A nanobody against a DUF507 domain-containing protein

The surface this nanobody covers is mostly helical, with a connecting loop, and mixes aliphatic side chains with charged ones. It belongs to a DUF507 domain-containing protein from the Nitrospinae/Tectomicrobia group, and the sequence may represent a single domain. All structures here are computed rather than measured, as is every verdict on whether a mutation strengthens, weakens or preserves binding.

Target: MRIQKELIDRIAKKTVRSLIENNFIIWDDRPEKLEAIIHEIITEDLMVEDRLNEEVKMLLESRTKDYERDMMDYGRVFQMVKSKLVRERGLIL

Starting nanobody: QVKLQESGGGLVQPGGSLRLSCASSVPLSSLLIIGWYRQAPGKQRELVAGIIVGVPITYADSVKGRFTISRDDAKNTVFLQMNSLTTEDTAVYYCNALTIRRYGTEDYWGQGTQVTVSS

Here is the predicted structure of the unmutated complex.
């Protein structure tokens, strides 16, 4: 996880450099501001599955505290809920 | 926008049965969760029974073996069959649905239906 953050920083910096040097954009401010925007976009994309997993966990904990005693295996229900969220939101994991 | 309409509440004697219905304005397959909550006077609203991704999965300990949640997808309706009722089951019963949003979920609530168990 920590290693990905440093790689994301390098990708963001290289991306900004390439965009400006190839005249794909005109950026009229400090390049660090654009780097931070790109860093955040990449970070959010890579964190999508981790955030989804946490969301599913929180939903199940609030609604199914007794299910393990009487109902389906937690793991199966977790994957069913996760799959429905992926499909409905159009996520790519 | 999801609209939920409960029906089937009323007055019943201890040991009796009632069947609650919740009609949804949308197909049940479009919902992440649909279920029943209840609120007795002076108490917090509590989960009674729920269907998650189309499977009955949650019952409160106090209603297990006595209550059954079910669905009719063709009618967009969820049912709560309540048997062996006691005065402890007296409450306003609410239908609740949870939909998926791009970022998080959204709850919808019915207006509630009164269930009174009294001699």
């Amino acid at each position: 996880m920590r290693i990905q953050k440093e790689l994301i920083d390098r990708i963001a910096k290289k991306t900004v450099r390439s965009l400006i040097e190839n005249n794909f954009i005109i950026w009229d401010d400090r390049p660090e501001k654009l780097e931070a925007i790109i860093h955040e976009i990449i970070t959010e994309d890579l964190m999508v599955e981790d955030r989804l997993n946490e969301e599913v966990k929180m939903l199940l904990e609030s609604r199914t505290k007794d299910y393990e005693r009487d109902m389906m295996d937690y793991g199966r229900v977790f994957q069913m809920v996760k799959s429905k969220l992926v499909r409905e939101r159009g996520l790519i994991l | 926008q999801v609209k939920l309409q409960e029906s089937g509440g009323g007055l019943v004697q201890p040991g009796g049965s009632l069947r609650l219905s919740c009609a949804s304005s949308v197909p049940l397959s479009s919902l992440l969760i649909i279920g029943w909550y209840r609120q007795a006077p002076g108490k917090q609203r509590e989960l009674v029974a729920g269907i998650i991704v189309g499977v009955p999965i949650t019952y409160a300990d106090s209603v297990k073996g006595r209550f059954t949640i079910s669905r009719d997808d063709a009618k967009n309706t969820v049912f709560l069959q309540m048997n062996s009722l006691t005065t402890e089951d007296t409450a306003v019963y609410y239908c609740n649905a949870l939909t998926i949003r791009r970022y998080g979920t959204e709850d919808y609530w019915g207006q509630g239906t009164q269930v009174t168990v009294s001699s």

Numbering runs sequentially along each chain, without an antibody scheme. In the starting model, the binder's CDR2 lies against target Met71, Val77, Met80 and Val81, while CDR3 reaches target Leu85, Glu88 and Arg89. Target Arg63 meets residues from both the CDRs and the framework. Each candidate is made from the incumbent, the best design so far, and compared with it.

1. As long as I100V+G104A is included, the binder is predicted to underperform the incumbent. In CDR3, Ile100 packs against target Lys84, Leu85, Glu88 and Arg89, and the Gly104 backbone hydrogen-bonds to target Arg89. The candidate has no reliable pose, so its contacts cannot be read. Valine removes a little packing surface and alanine restricts the backbone, and either could matter.

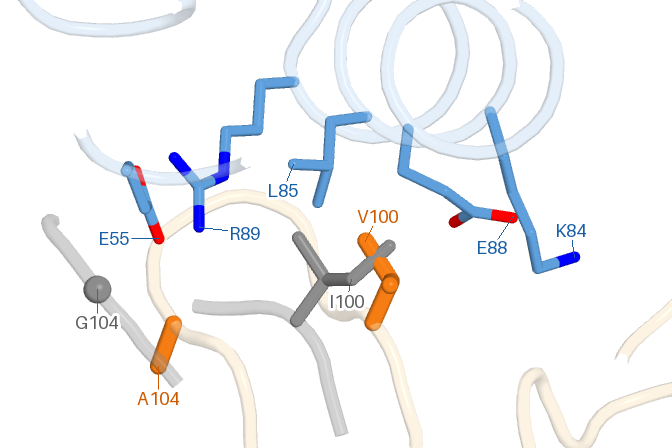
I100V+G104A near target Glu55, Lys84, Leu85, Glu88 and Arg89, with old side chains gray, new ones orange and target residues blue. These views use one predicted model apiece and draw its polar contacts as dashes; the text goes by what most predictions agree on, which may be fewer bonds.

2. The predicted affinity conferred by I100V alone roughly equals that of the incumbent. Valine keeps target Leu85, Glu88 and Arg89 but no longer reaches Lys84, and the salt bridge from binder Lys64 to target Asp70 also goes. Since the shorter side chain is tolerated, the previous loss points to G104A, alone or in combination. The starting design stays.

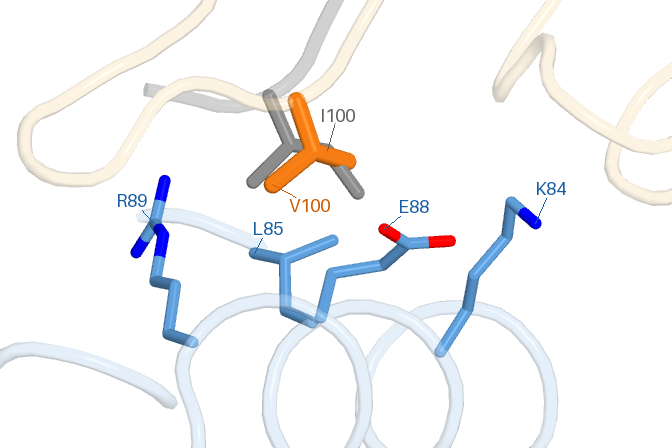
I100V with target Lys84, Leu85, Glu88 and Arg89.

3. Variant L31N+I57V is annotated as affinity-lowering in the prediction. Leu31 of CDR1 only grazes target Lys84, whereas Ile57 of CDR2 packs against target Met71 and Val77. No dependable pose emerges. Trimming the isoleucine may loosen that hydrophobic contact, though a polar asparagine could equally unsettle CDR1.

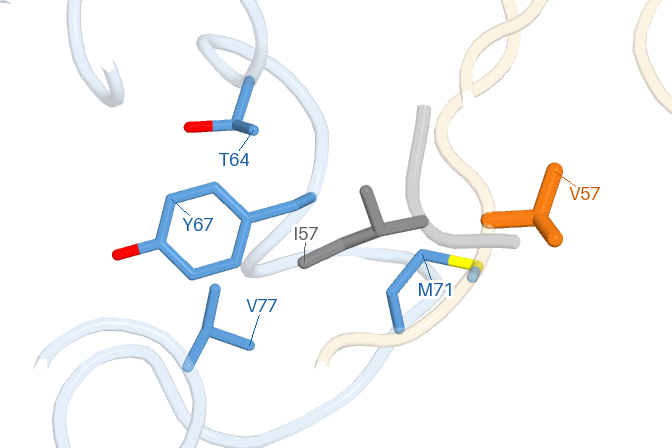
I57V, laid onto the earlier design's pose, with target Thr64, Tyr67, Met71 and Val77.

4. The I57D+D107P form of the binder is predicted to grip the target far less tightly, and cannot be placed with confidence. Aspartate puts a charge where binder Ile57 meets the nonpolar target Met71 and Val77. Proline removes the CDR3 carboxylate that pairs with target Arg63 and constrains the backbone too. Both are plausible liabilities, and this candidate cannot separate them.

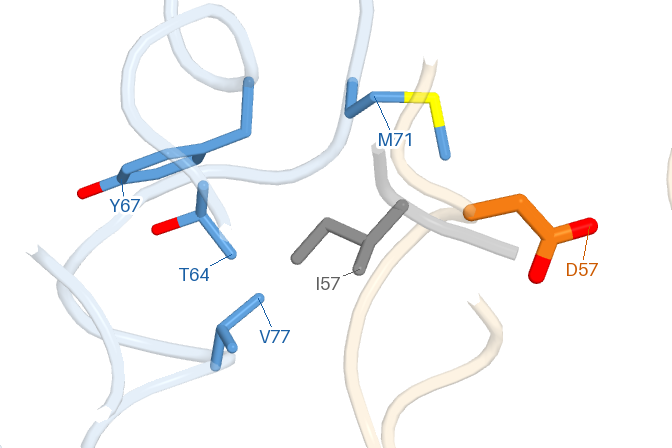
I57D, laid onto the earlier design's pose, with target Thr64, Tyr67, Met71 and Val77.

5. With I52L+L98Q+R102A, the binder may well bind the target less avidly, according to the calculation. All the original residues make only glancing contact: Ile52 of CDR2 with target Leu60, Arg63 and Val81, and in CDR3, Leu98 with target Leu59 and Arg63 and Arg102 with target Arg89. The candidate's pose is uncertain, and such light contacts hardly explain the loss. Perhaps these residues help shape their loops.

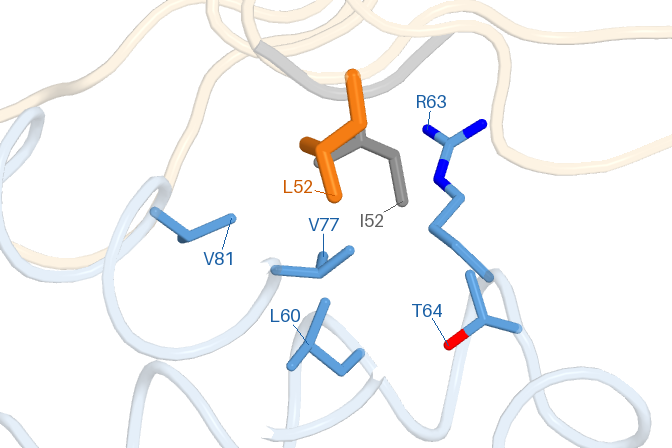
I52L with target Leu60, Arg63, Thr64, Val77 and Val81.

6. As long as V53P+G104E is included, the binder is expected to fall far behind the incumbent. Val53 of CDR2 sits against target Met80, Val81 and Lys84, and proline would alter both its shape and its backbone. Glutamate might seem a good partner for target Arg89, but binder Gly104 makes that contact through its main chain, which a side chain could disturb. There is no trustworthy pose to check either idea against.

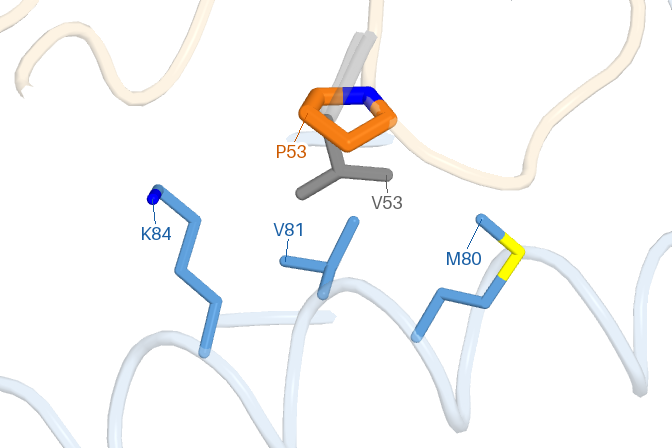
V53P, laid onto the earlier design's pose, with target Met80, Val81 and Lys84.

7. The computed affinity conferred by V53A+I100F+R102Y trails that of the incumbent by a wide margin. Alanine strips away much of the side chain that binder Val53 lays on target Met80 and Val81. Meanwhile, aromatic rings enter CDR3 at the closely packed position 100 and the lightly engaged position 102. With no convincing pose, lost packing and added bulk both remain possible causes.

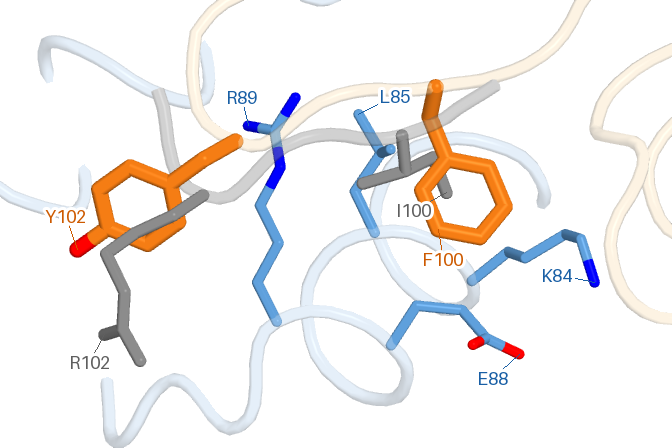
I100F+R102Y with target Lys84, Leu85, Glu88 and Arg89.

8. Variant I100F+R101S is annotated as strongly affinity-lowering by the calculation, again without a reliable pose. Binder Arg101 hydrogen-bonds to target Arg89 through its backbone, which serine could in principle still do. Suspicion therefore leans toward phenylalanine being too bulky beside target Leu85 and Glu88, although neither mutation is isolated.

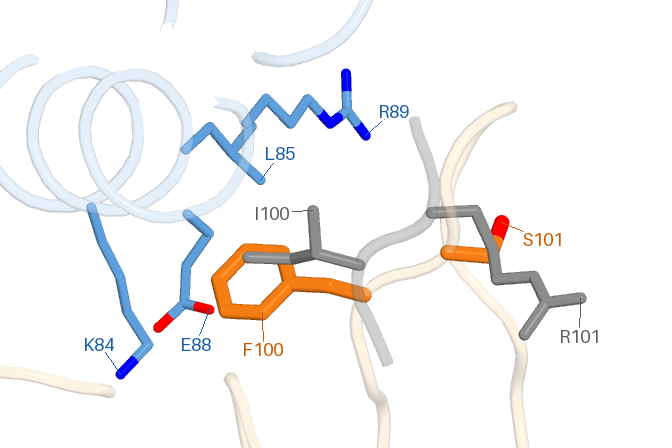
I100F+R101S with target Lys84, Leu85, Glu88 and Arg89.

9. The G54E form of the binder is predicted to grip the target more tightly, and becomes the incumbent. Neither glycine nor glutamate makes a persistent target contact at this CDR2 position, so direct contacts do not explain the gain. Nearby, binder Pro56 takes over from Ile57 in packing against target Val77, suggesting that the loop resettles. A negative charge may also suit the basic residues on this face of the target.

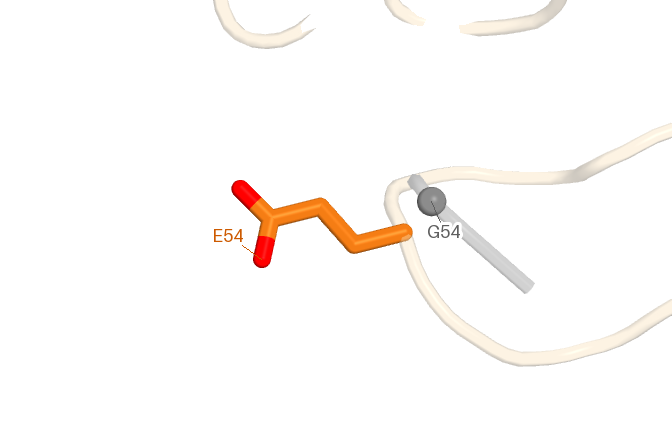
G54E, with no target residue close enough to be drawn.

10. With P56F+T58L+R102L, the binder may well bind the target more avidly, the prediction indicates. In CDR2, Phe56 keeps the proline's contacts with target Val77 and Met80 and adds Arg76, while Leu58 packs against target Met72 where threonine met Thr64. In CDR3, Leu102 retains the backbone hydrogen bond that arginine makes to target Arg89 in the incumbent, and adds packing against it. Binder Asp61 and Leu98 also settle against target Tyr67 and Leu59, respectively. Broader nonpolar contact is a reasonable explanation, though the credit is shared. All three mutations are carried forward.

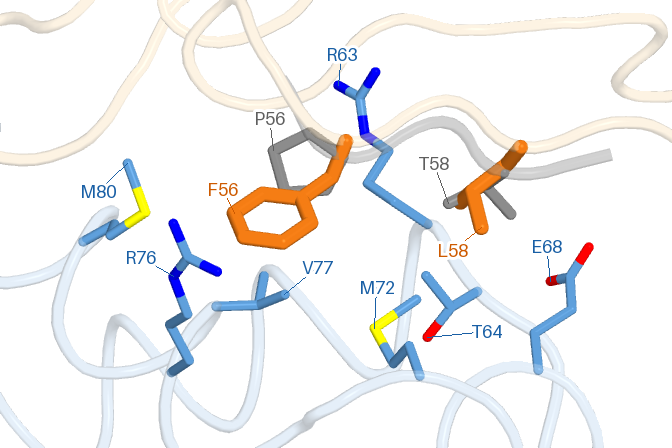
P56F+T58L with target Arg63, Thr64, Glu68, Met72, Arg76, Val77 and Met80.

11. As long as L32Y+G104R+D107M is included, the binder is predicted to perform far worse than the incumbent. Leu32 of CDR1 nestles among target Leu59, Val81, Lys84 and Leu85, where tyrosine may not fit. Arginine replaces the CDR3 glycine with a positive charge near target Arg89, and methionine cannot keep the salt bridge to target Arg63. The pose is unresolved, and any of these could contribute.

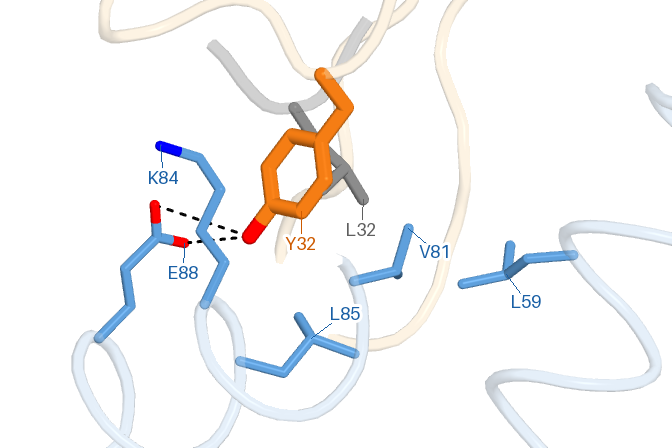
L32Y with target Leu59, Val81, Lys84, Leu85 and Glu88.

12. The modelled affinity conferred by V53Y+L58S+G104V falls far short of the incumbent's, and no firm pose is found. Tyrosine may crowd target Met80 and Val81, where binder Val53 fits, and serine offers little to replace the leucine on target Met72. Valine, branched close to the backbone, is also a poor mimic of binder Gly104.

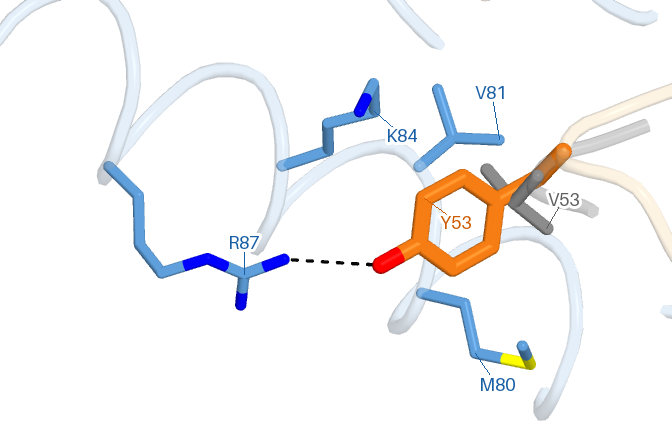
V53Y with target Met80, Val81, Lys84 and Arg87.

13. Variant I100F+L102R is annotated as sharply affinity-lowering in the prediction. Here there is a pose to inspect. Phe100 keeps target Leu85 and Glu88 but loses Lys84 and Arg89, and the restored Arg102 keeps the backbone hydrogen bond to target Arg89 without the leucine's packing. Binder Leu32 leaves target Val81, while Gly104 gains a backbone hydrogen bond to target Glu55. The ring may be displacing its neighbors, but the reversion at 102 could share the blame.

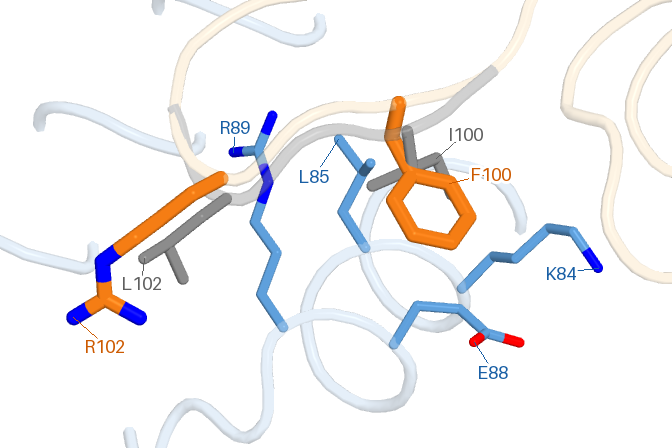
I100F+L102R with target Lys84, Leu85, Glu88 and Arg89.

14. The L32I+G104L form of the binder is expected to grip the target much less tightly, and its placement is uncertain. Isoleucine preserves hydrophobicity but moves the branch point of the side chain facing target Leu59, Val81 and Leu85. Leucine joins alanine, glutamate, arginine and valine as Gly104 replacements found in losing candidates. Their differing chemistry suggests that this CDR3 position needs glycine's flexibility or small size, though none is tested alone.

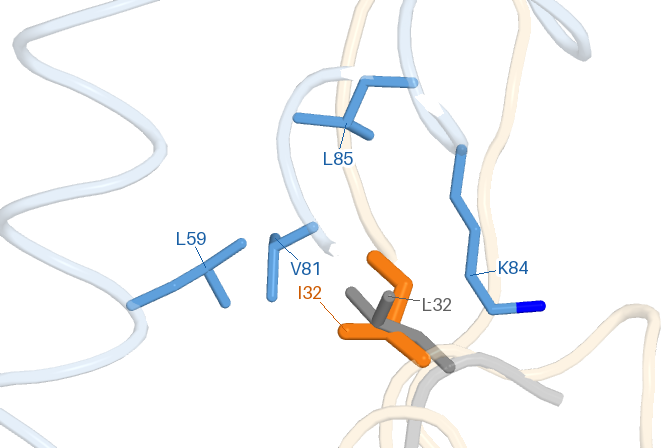
L32I with target Leu59, Val81, Lys84 and Leu85.

15. With I100P+R101K, the binder may well bind the target more avidly, by the computed comparison, and this candidate becomes the incumbent. Pro100 holds target Leu85 and Glu88 while giving up Lys84 and Arg89, and Lys101 preserves the backbone hydrogen bond to target Arg89. Elsewhere, binder Val53 gains target Val77 and binder Val55 gains target Arg76. Binder Phe56, Asp61 and Asn96 lose contacts with target Val77, Tyr67 and Arg63, respectively. Proline touches the same residues as the earlier phenylalanine, so those contacts cannot explain the gain. Its compact ring may stiffen CDR3 usefully, or the lysine may help.

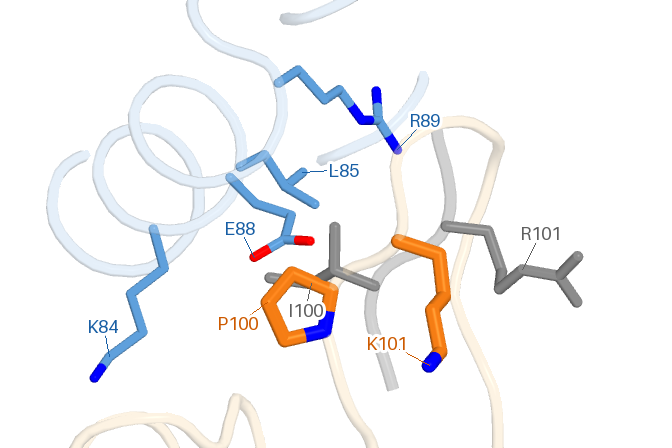
I100P+R101K with target Lys84, Leu85, Glu88 and Arg89.

16. As long as L102V+Y103V is included, the binder is predicted to track the incumbent closely. Val102 loses the leucine's packing on target Arg89 but keeps the backbone hydrogen bond, and binder position 103 only brushes that arginine as either tyrosine or valine. The main chain here seems to matter more than side-chain size. Neither mutation is kept.

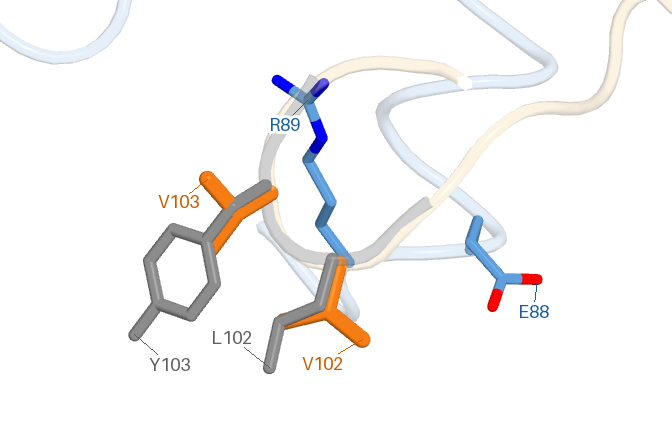
L102V+Y103V with target Glu88 and Arg89.

The best design overall is candidate 15, which carries G54E+P56F+T58L+I100P+R101K+R102L and is predicted to bind far better than the starting nanobody.

Final nanobody: QVKLQESGGGLVQPGGSLRLSCASSVPLSSLLIIGWYRQAPGKQRELVAGIIVEVFILYADSVKGRFTISRDDAKNTVFLQMNSLTTEDTAVYYCNALTPKLYGTEDYWGQGTQVTVSS

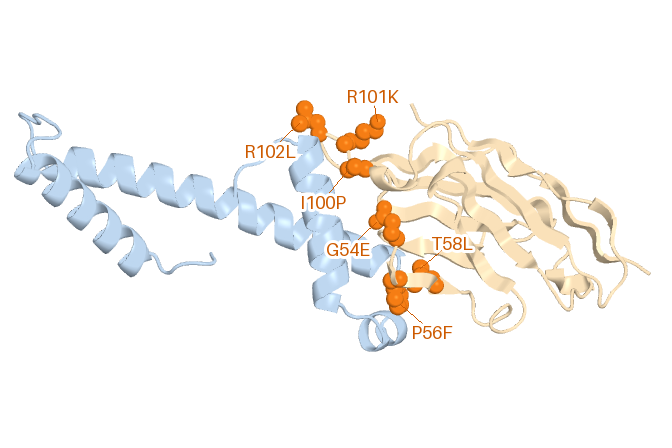
The final complex, with the target pale blue, the binder pale orange and side chains that differ from the start as orange spheres.

The final interface is modelled with moderate confidence, and some contacts shift between models. Binder Glu54 now forms a salt bridge with target Lys84, Phe56 lies against target Glu68 and Met72, and Leu58 meets target Thr64 and Glu68.

For this target, the predictions favor medium-sized aliphatic side chains on the helical patch, with binder Leu32 on target Val81 and Lys84, and binder Val53 on target Val77, Met80, Val81 and Lys84. Toward the target's loop they favor larger hydrophobic residues, Phe56 and Leu58, with an acid at binder position 54. Binder Asp107 supplies a countercharge to target Arg63. In CDR3, position 100 suits a compact nonpolar residue against target Leu85 and Glu88, while the backbone at 101, 102 and 104 holds target Arg89, with some side-chain freedom at 102 and 103.

The predictions disfavor phenylalanine at binder position 100, any of the tested replacements for Gly104, and the changes tried at Leu32, Val53, Ile57 and Asp107. Because these all come in combinations, they are cautions rather than individually established effects.